Designing a minibinder against a Pseudomonas aminotransferase

The binder covers a mixed surface on aromatic-amino-acid aminotransferase from the Pseudomonas syringae group: a helical stretch bearing hydrophobic and charged side chains, together with neighbouring loops and strands.

Target sequence: MLNTPHLREQWLSEVEAMRVRIIDMRTRLVEVLAQKVSGRDFSFILRQSGMFSYTGLTPQQVDELKDVHGIYMLRSGRVCMAGLNEGNIDKVCNAIASLFTH

Starting binder, 82 residues: GPPPLSEAELNEYMKFAIDYLKNLGSASAAEVREVGRRLLDYARRNKPPSVVREAERWARSATDEPEDLANFLFSVLVAIRQ

Here is the predicted structure of the unmutated complex.
């Protein structure tokens, strides 16, 4: 397929697939965290949009995720929803939950 | 302001946006904002205000951090898809 309209349709299909997965992963992240972390409400994440969501984690907590758990998150406390999937979501949530159990 | 994007320019800007989302930081904040603004202008002309509302919010709130710029570009592409 060599014409421009087909390429545009392909790119928009990729955007839609990303959108659907991002919404699903954001929902899953908040649901699993709610099961594992009592006393801290992450539901504000559900009201966010885009590929990256703010988690409210501190730079120090982000450093611990990287150093102890091998989980990469931006030091601003942003997590890339596009980087979450069925294979890693539980590990990510477990690591985040550990920050709140002391 | 600049003339509306031609069909070829629209596709080039969309490709740029998609490529940036796959490799954050691959372009300057100024380039990303220029592309995002032009794509948003296209969305404004072609979509109802309700469809572009989230992209408008990101256009106002996004910092020059690659992640904010990514959220801006993504929101515009979602609007164009709608």

At the start, the binder's first helix lies against target Arg8 and Trp11, while its fourth runs from target Phe52 and Arg78 across Met18 to Leu12. All structures and outcomes here are computed from a model's assessment of the interface, not measured. Mutations are always in the binder, and each design is made from the running best and compared with it.

Q: What comes of A70W/F74L/V78M? Binder Ala70 touches target Phe52, Phe74 sits among target Met18, Arg19, Ile22, Gly50 and Met51, and Val78 meets target Arg19.

A: The design greatly underperforms the start in silico, with no reliable placement on the target. Added bulk and a lost ring may both spoil the fourth helix's fit.

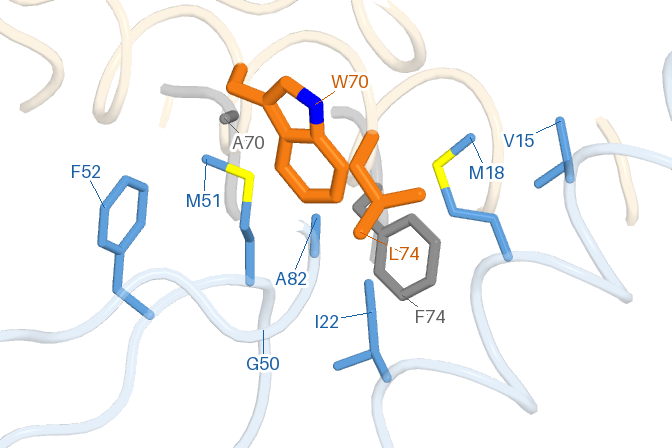
F74L and A70W near target Met18, Ile22 and Phe52, with old side chains gray, new ones orange and target residues blue. Here and below, any dashes link polar atoms that lie close in one sampled model; the text goes by what most predictions agree on, which may be fewer bonds.

Q: How about S26N/E67D/F74Y? Binder Ser26, in a loop, has no steady contact, Glu67 touches target Phe52, Leu74 and Arg78, and Phe74 occupies the pocket by target Ile22.

A: It outperforms the start by far in silico and becomes the running best. Binder Asp67 adds a salt bridge to target Arg78, Tyr74 keeps the pocket contacts except Met51, and Asn26 stays free. A hydroxyl may suit the pocket's polar edge, though no mutation is isolated.

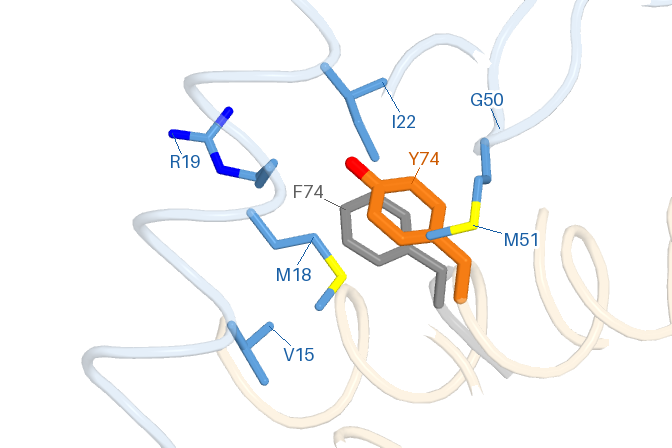
F74Y among target Met18, Arg19, Ile22 and Gly50.

Q: What does D68E/V78E do? Binder Asp68 pairs with target Arg78, and Val78 rests against target Arg19.

A: In silico, it underperforms. Both glutamates keep those partners, but binder Glu78 forms no salt bridge, and Tyr74 loses target Met18 and Arg19. The longer acids may unsettle the helix's packing.

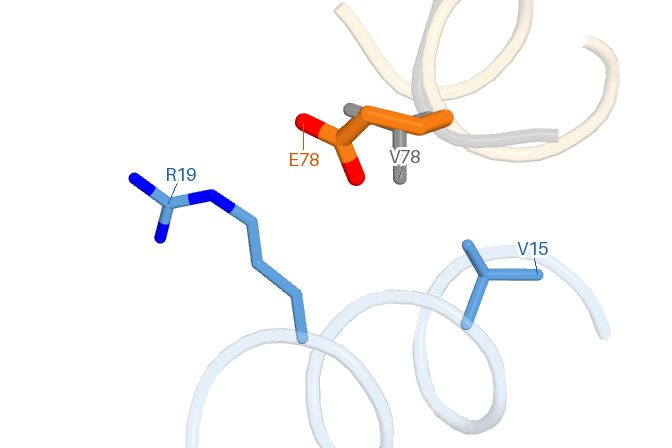
V78E beside target Val15 and Arg19.

Q: And N71D/R81V? Binder Asn71 hydrogen-bonds to the backbone of target Met51 and Phe52. Binder Arg81 touches target Leu12 and Val15 and forms a salt bridge with Glu16.

A: This design outperforms the running best in silico and replaces it. Binder Asp71 keeps the backbone bonds and adds a salt bridge to target Arg78, while Val81 nestles against target Trp11, Leu12 and Val15. Either charge pairing or hydrophobic fit could explain the gain.

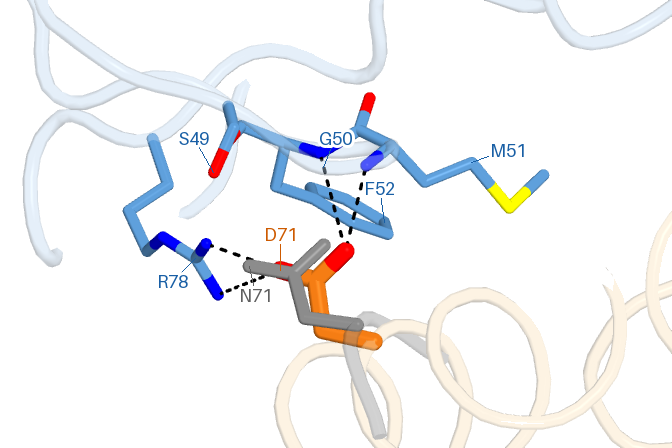
N71D beside target Met51, Phe52 and Arg78.

Q: What follows from M14L/V81R? Binder Met14 touches target Trp11, and Val81 covers the patch of target Trp11, Leu12 and Val15.

A: It underperforms heavily in silico. Binder Leu14 touches target Trp11 and Leu12, while Arg81 meets target Leu12 and Glu16 without a salt bridge. Less cover for the hydrophobic patch is a plausible cost.

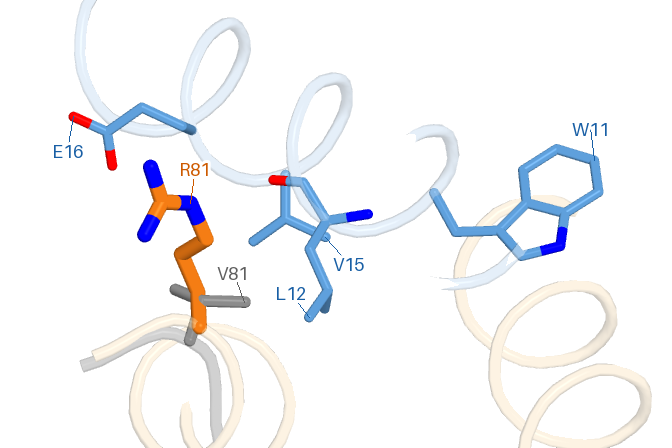
V81R near target Trp11, Leu12, Val15 and Glu16.

Q: How does E12R/D67E fare? Binder Glu12 has no steady partner, and Asp67 touches target Phe52 and Leu74 while pairing with Arg78.

A: It outperforms in silico, and both mutations join the running best. Binder Arg12 stays off the target, and Glu67 keeps target Phe52 and Leu74 but loses Arg78. The contacts do not explain the gain, although that salt bridge appears dispensable here.

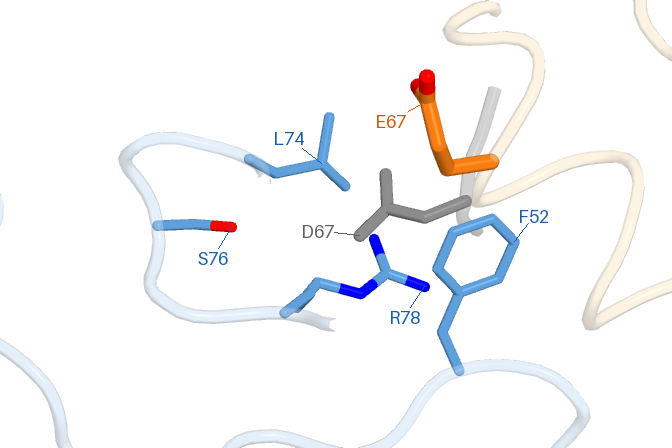
D67E near target Phe52, Leu74 and Arg78.

Q: What about A17H/L21P/Y74F? Binder Ala17 makes no lasting contact, Leu21 lies on target Met18 and Met51, and Tyr74 fills the pocket.

A: The design underperforms severely in silico, and its position becomes uncertain. Proline may disrupt the first helix, obscuring any effect of the lost hydroxyl.

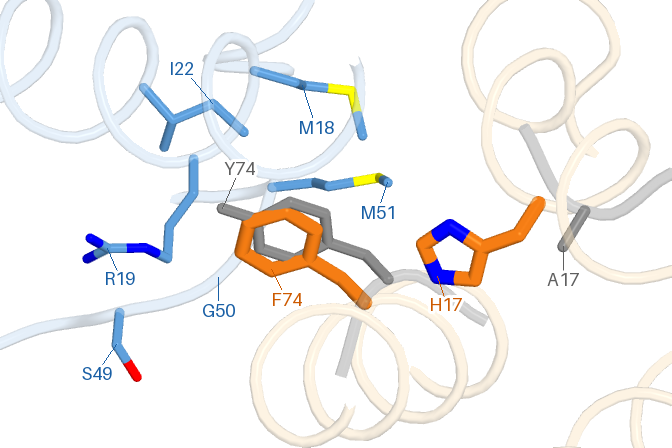
Y74F and A17H with target Met18, Ile22 and Met51.

Q: What happens with L21D/Y74F, which alters the same binder leucine and tyrosine beside target Met18 and Met51?

A: In silico it underperforms by a wide margin, yielding no dependable complex. Placing a charge against the methionines is probably costly, and the ring change may contribute.

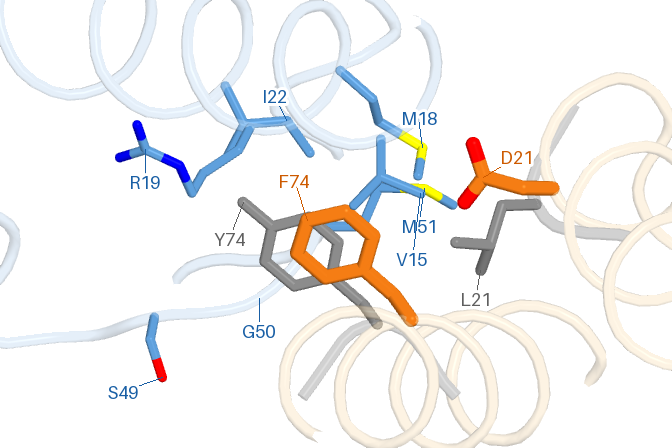
Y74F and L21D near target Met18, Ile22 and Met51.

Q: Where does E54Y/D71N/L77P lead? Binder Glu54 grazes target Ser49, Asp71 engages the target backbone and Arg78, and Leu77 touches target Val15.

A: It greatly underperforms in silico, without a trustworthy binding arrangement. A proline within the fourth helix and the lost charge at position 71 are both suspects.

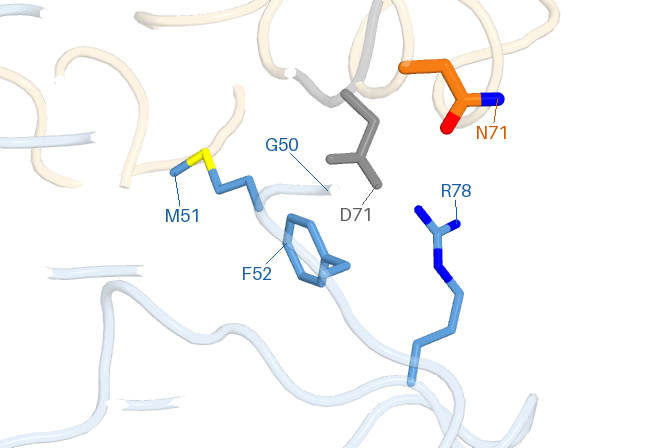
D71N laid onto the earlier design's pose, near target Met51, Phe52 and Arg78.

Q: How about L21F/Y74Q, where binder Leu21 and Tyr74 share target Met18 and Met51?

A: This underperforms sharply in silico and cannot be placed with confidence. Glutamine is polar but lacks tyrosine's broad ring, which may matter, and phenylalanine may crowd position 21.

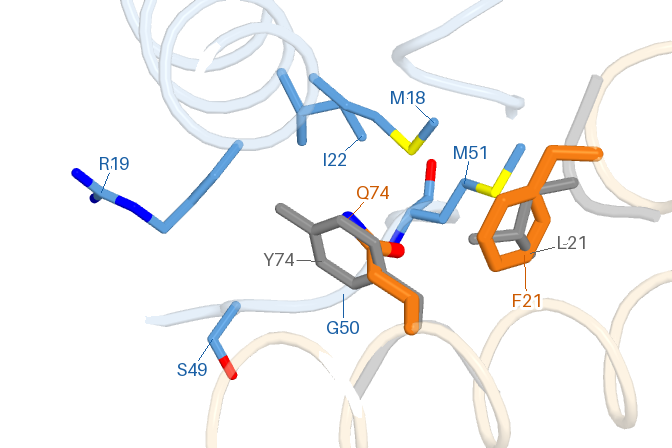
Y74Q and L21F laid onto the earlier design's pose, near target Met18, Ile22 and Met51.

Q: What does K22G/L77W bring? Binder Lys22 forms a salt bridge with target Glu14, and Leu77 rests on target Val15.

A: In silico the design underperforms badly, with no settled orientation. Glycine removes the charge and may loosen the helix, while tryptophan may be too large.

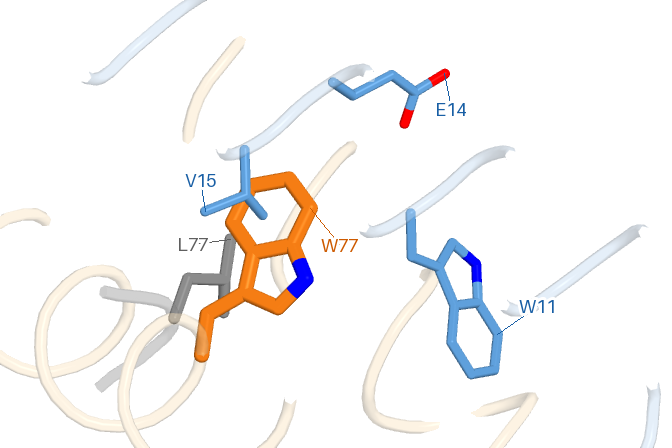
L77W near target Trp11, Glu14 and Val15.

Q: And E7S/N11Y/Y42Q? Binder Glu7 touches target Thr4 and pairs with Arg8. Binder Asn11 touches target Leu7 and hydrogen-bonds to Trp11, while binder Tyr42 brushes target Arg8.

A: It underperforms in silico. Binder Tyr11 contacts target Thr4, Arg8 and Trp11, hydrogen-bonding to Arg8, but binder Ser7 only skims target Thr4 and binder Gln42 disengages. The new packing may not repay the lost salt bridge.

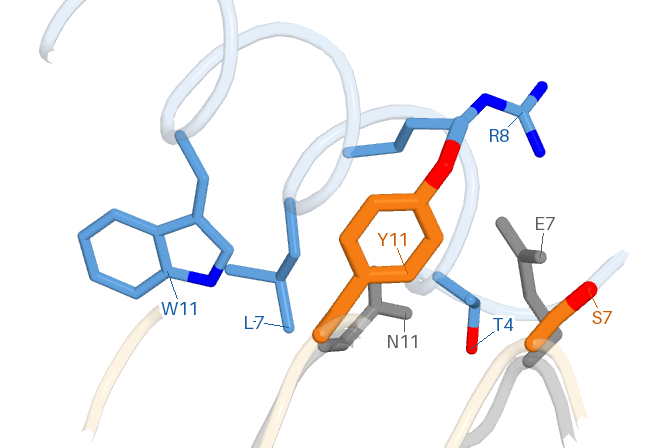
N11Y and E7S near target Thr4, Leu7, Arg8 and Trp11.

Q: What comes of W58S/D68I? Binder Trp58 just reaches target Arg78, with which binder Asp68 forms a salt bridge.

A: The design underperforms the running best in silico. Neither new residue holds a contact, and binder Asp71 loses its own bridge to target Arg78 and its bond to the Phe52 backbone. These polar contacts seem to support one another.

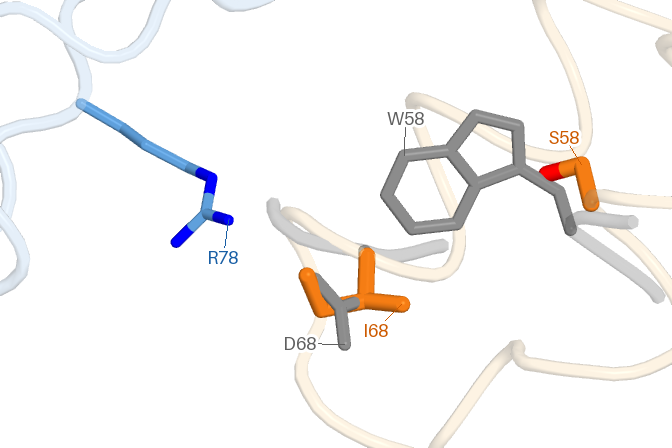
D68I and W58S beside target Arg78.

Q: How does L24I/Y74L do? Binder Leu24, in a loop, touches target Phe52, and Tyr74 spans the pocket from target Met18 to Met51.

A: It underperforms by far in silico. Binder Ile24 touches target Met51 and Phe52, but binder Leu74 retains only target Gly50. Leucine appears too short to fill the pocket.

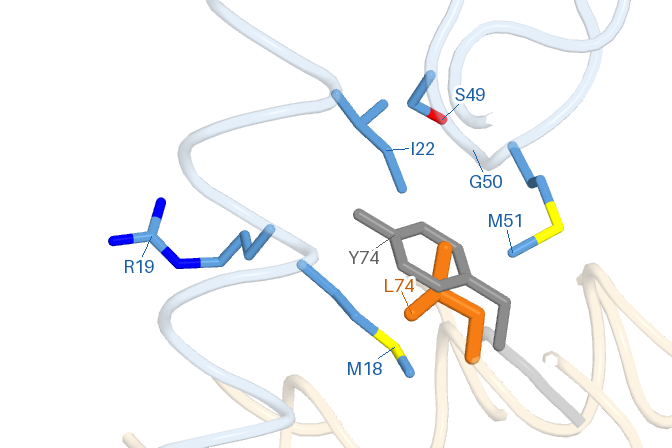
Y74L among target Met18, Arg19, Ile22 and Gly50.

Q: What about E7M/L10K/L21S, all on the first helix? Binder Glu7 pairs with target Arg8, Leu10 touches target Trp11, and Leu21 meets target Met18 and Met51.

A: In silico, it underperforms heavily. Binder Met7 loses contact, Lys10 keeps target Trp11 but approaches the positive Arg8, and binder Ser21 keeps only target Met51. Repulsion and thinner packing probably combine.

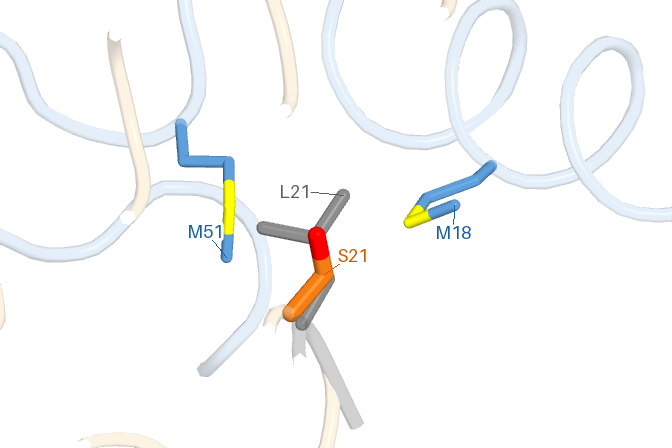
L21S beside target Met18 and Met51.

Q: What happens with Y74F/V81A? Binder Tyr74 sits in the pocket, and Val81 covers target Trp11, Leu12 and Val15.

A: This design greatly underperforms in silico. Binder Phe74 keeps the pocket contacts, whereas Ala81 reaches only target Leu12. Reduced packing is a likely cost, though the missing hydroxyl may also count.

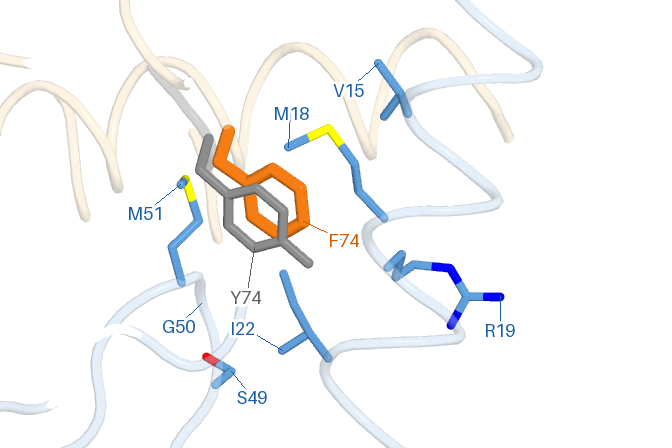
Y74F among target Met18, Arg19, Ile22 and Met51.

Q: And E31D/Y74F/V81K? Binder Glu31, on the second helix, has no steady contact, while Tyr74 and Val81 hold the pocket and the hydrophobic patch.

A: It underperforms in silico. Binder Asp31 stays free, Phe74 adds target Val15, and Lys81 touches target Leu12 and Glu16, leaving Trp11 and Val15. Losing valine's fit, the hydroxyl or both may be responsible.

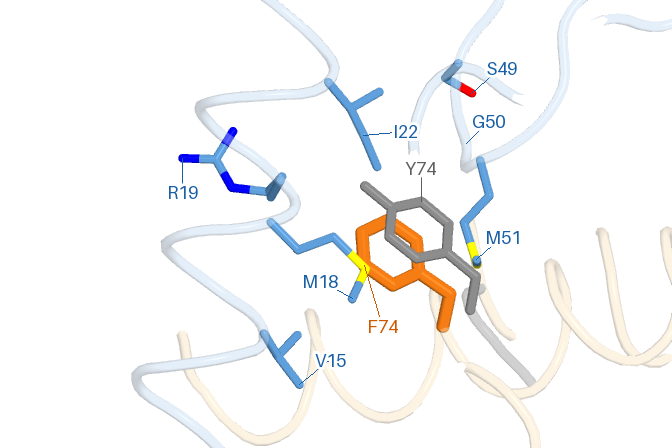
Y74F with target Val15, Met18, Arg19 and Ile22.

Q: Where does D68E/Y74V lead? Binder Asp68 pairs with target Arg78, and Tyr74 reaches across to target Ile22.

A: In silico it underperforms severely, and no convincing complex emerges. Valine is probably too small for the pocket, though D68E also appeared in an earlier underperforming design.

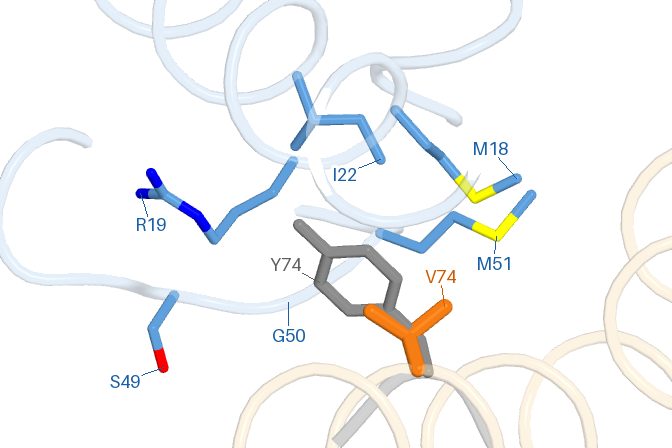
Y74V laid onto the earlier design's pose, near target Met18, Ile22 and Gly50.

Q: What does M14D/E54T/V78W do? Binder Met14 lies on target Trp11, Glu54 grazes target Ser49, and Val78 touches target Arg19.

A: It underperforms by a large margin in silico, with its placement unresolved. An acid against the target's tryptophan and extra bulk at binder position 78 could each interfere.

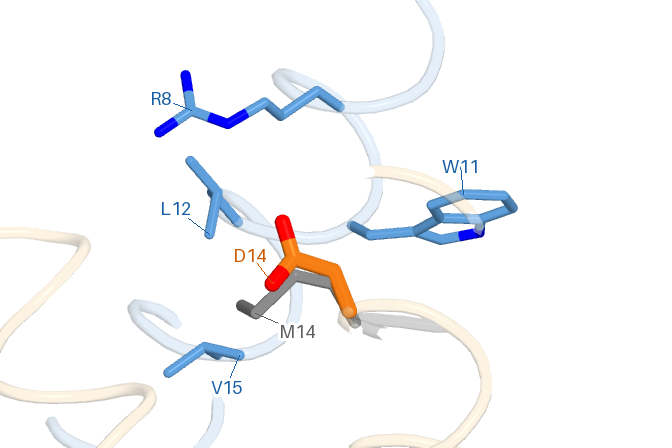
M14D near target Arg8, Trp11, Leu12 and Val15.

The overall best design carries E12R/S26N/N71D/F74Y/R81V. It far outperforms the start in silico, and its interface is predicted with confidence.

Final sequence: GPPPLSEAELNRYMKFAIDYLKNLGNASAAEVREVGRRLLDYARRNKPPSVVREAERWARSATDEPEDLADFLYSVLVAIVQ

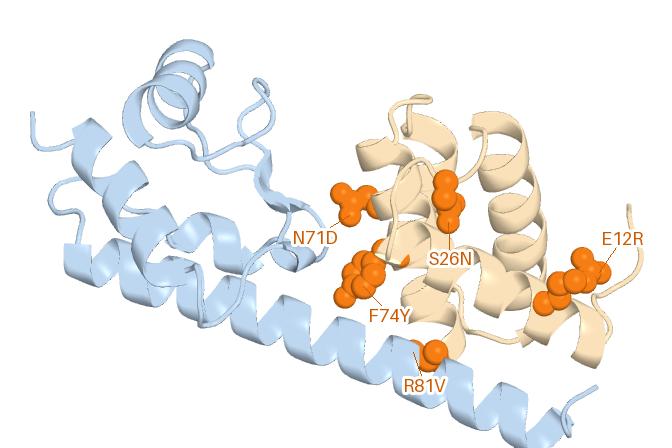
The final complex, with the target pale blue, the binder pale orange and side chains that differ from the start as orange spheres.

Because mutations came in groups, preferences at single positions are inferences. On the binder's fourth helix, the predictions favor tyrosine at 74 for the pocket of target Met18, Arg19, Ile22, Gly50 and Met51. They favor aspartates at 68 and 71 facing target Arg78, with 71 also bonding to the target backbone, and modest hydrophobic side chains at 77, 78 and 81, notably valine at 81 against target Trp11, Leu12 and Val15.

On the first helix, they favor keeping hydrophobic residues at 10, 14 and 18 around target Trp11, leucine at 21 against target Met18 and Met51, and binder Glu7 and Lys22 opposite target Arg8 and Glu14. They disfavor prolines in the contacting helices, nonaromatic residues at 74, tryptophan at 70, 77 or 78, and charges in place of hydrophobic contacts.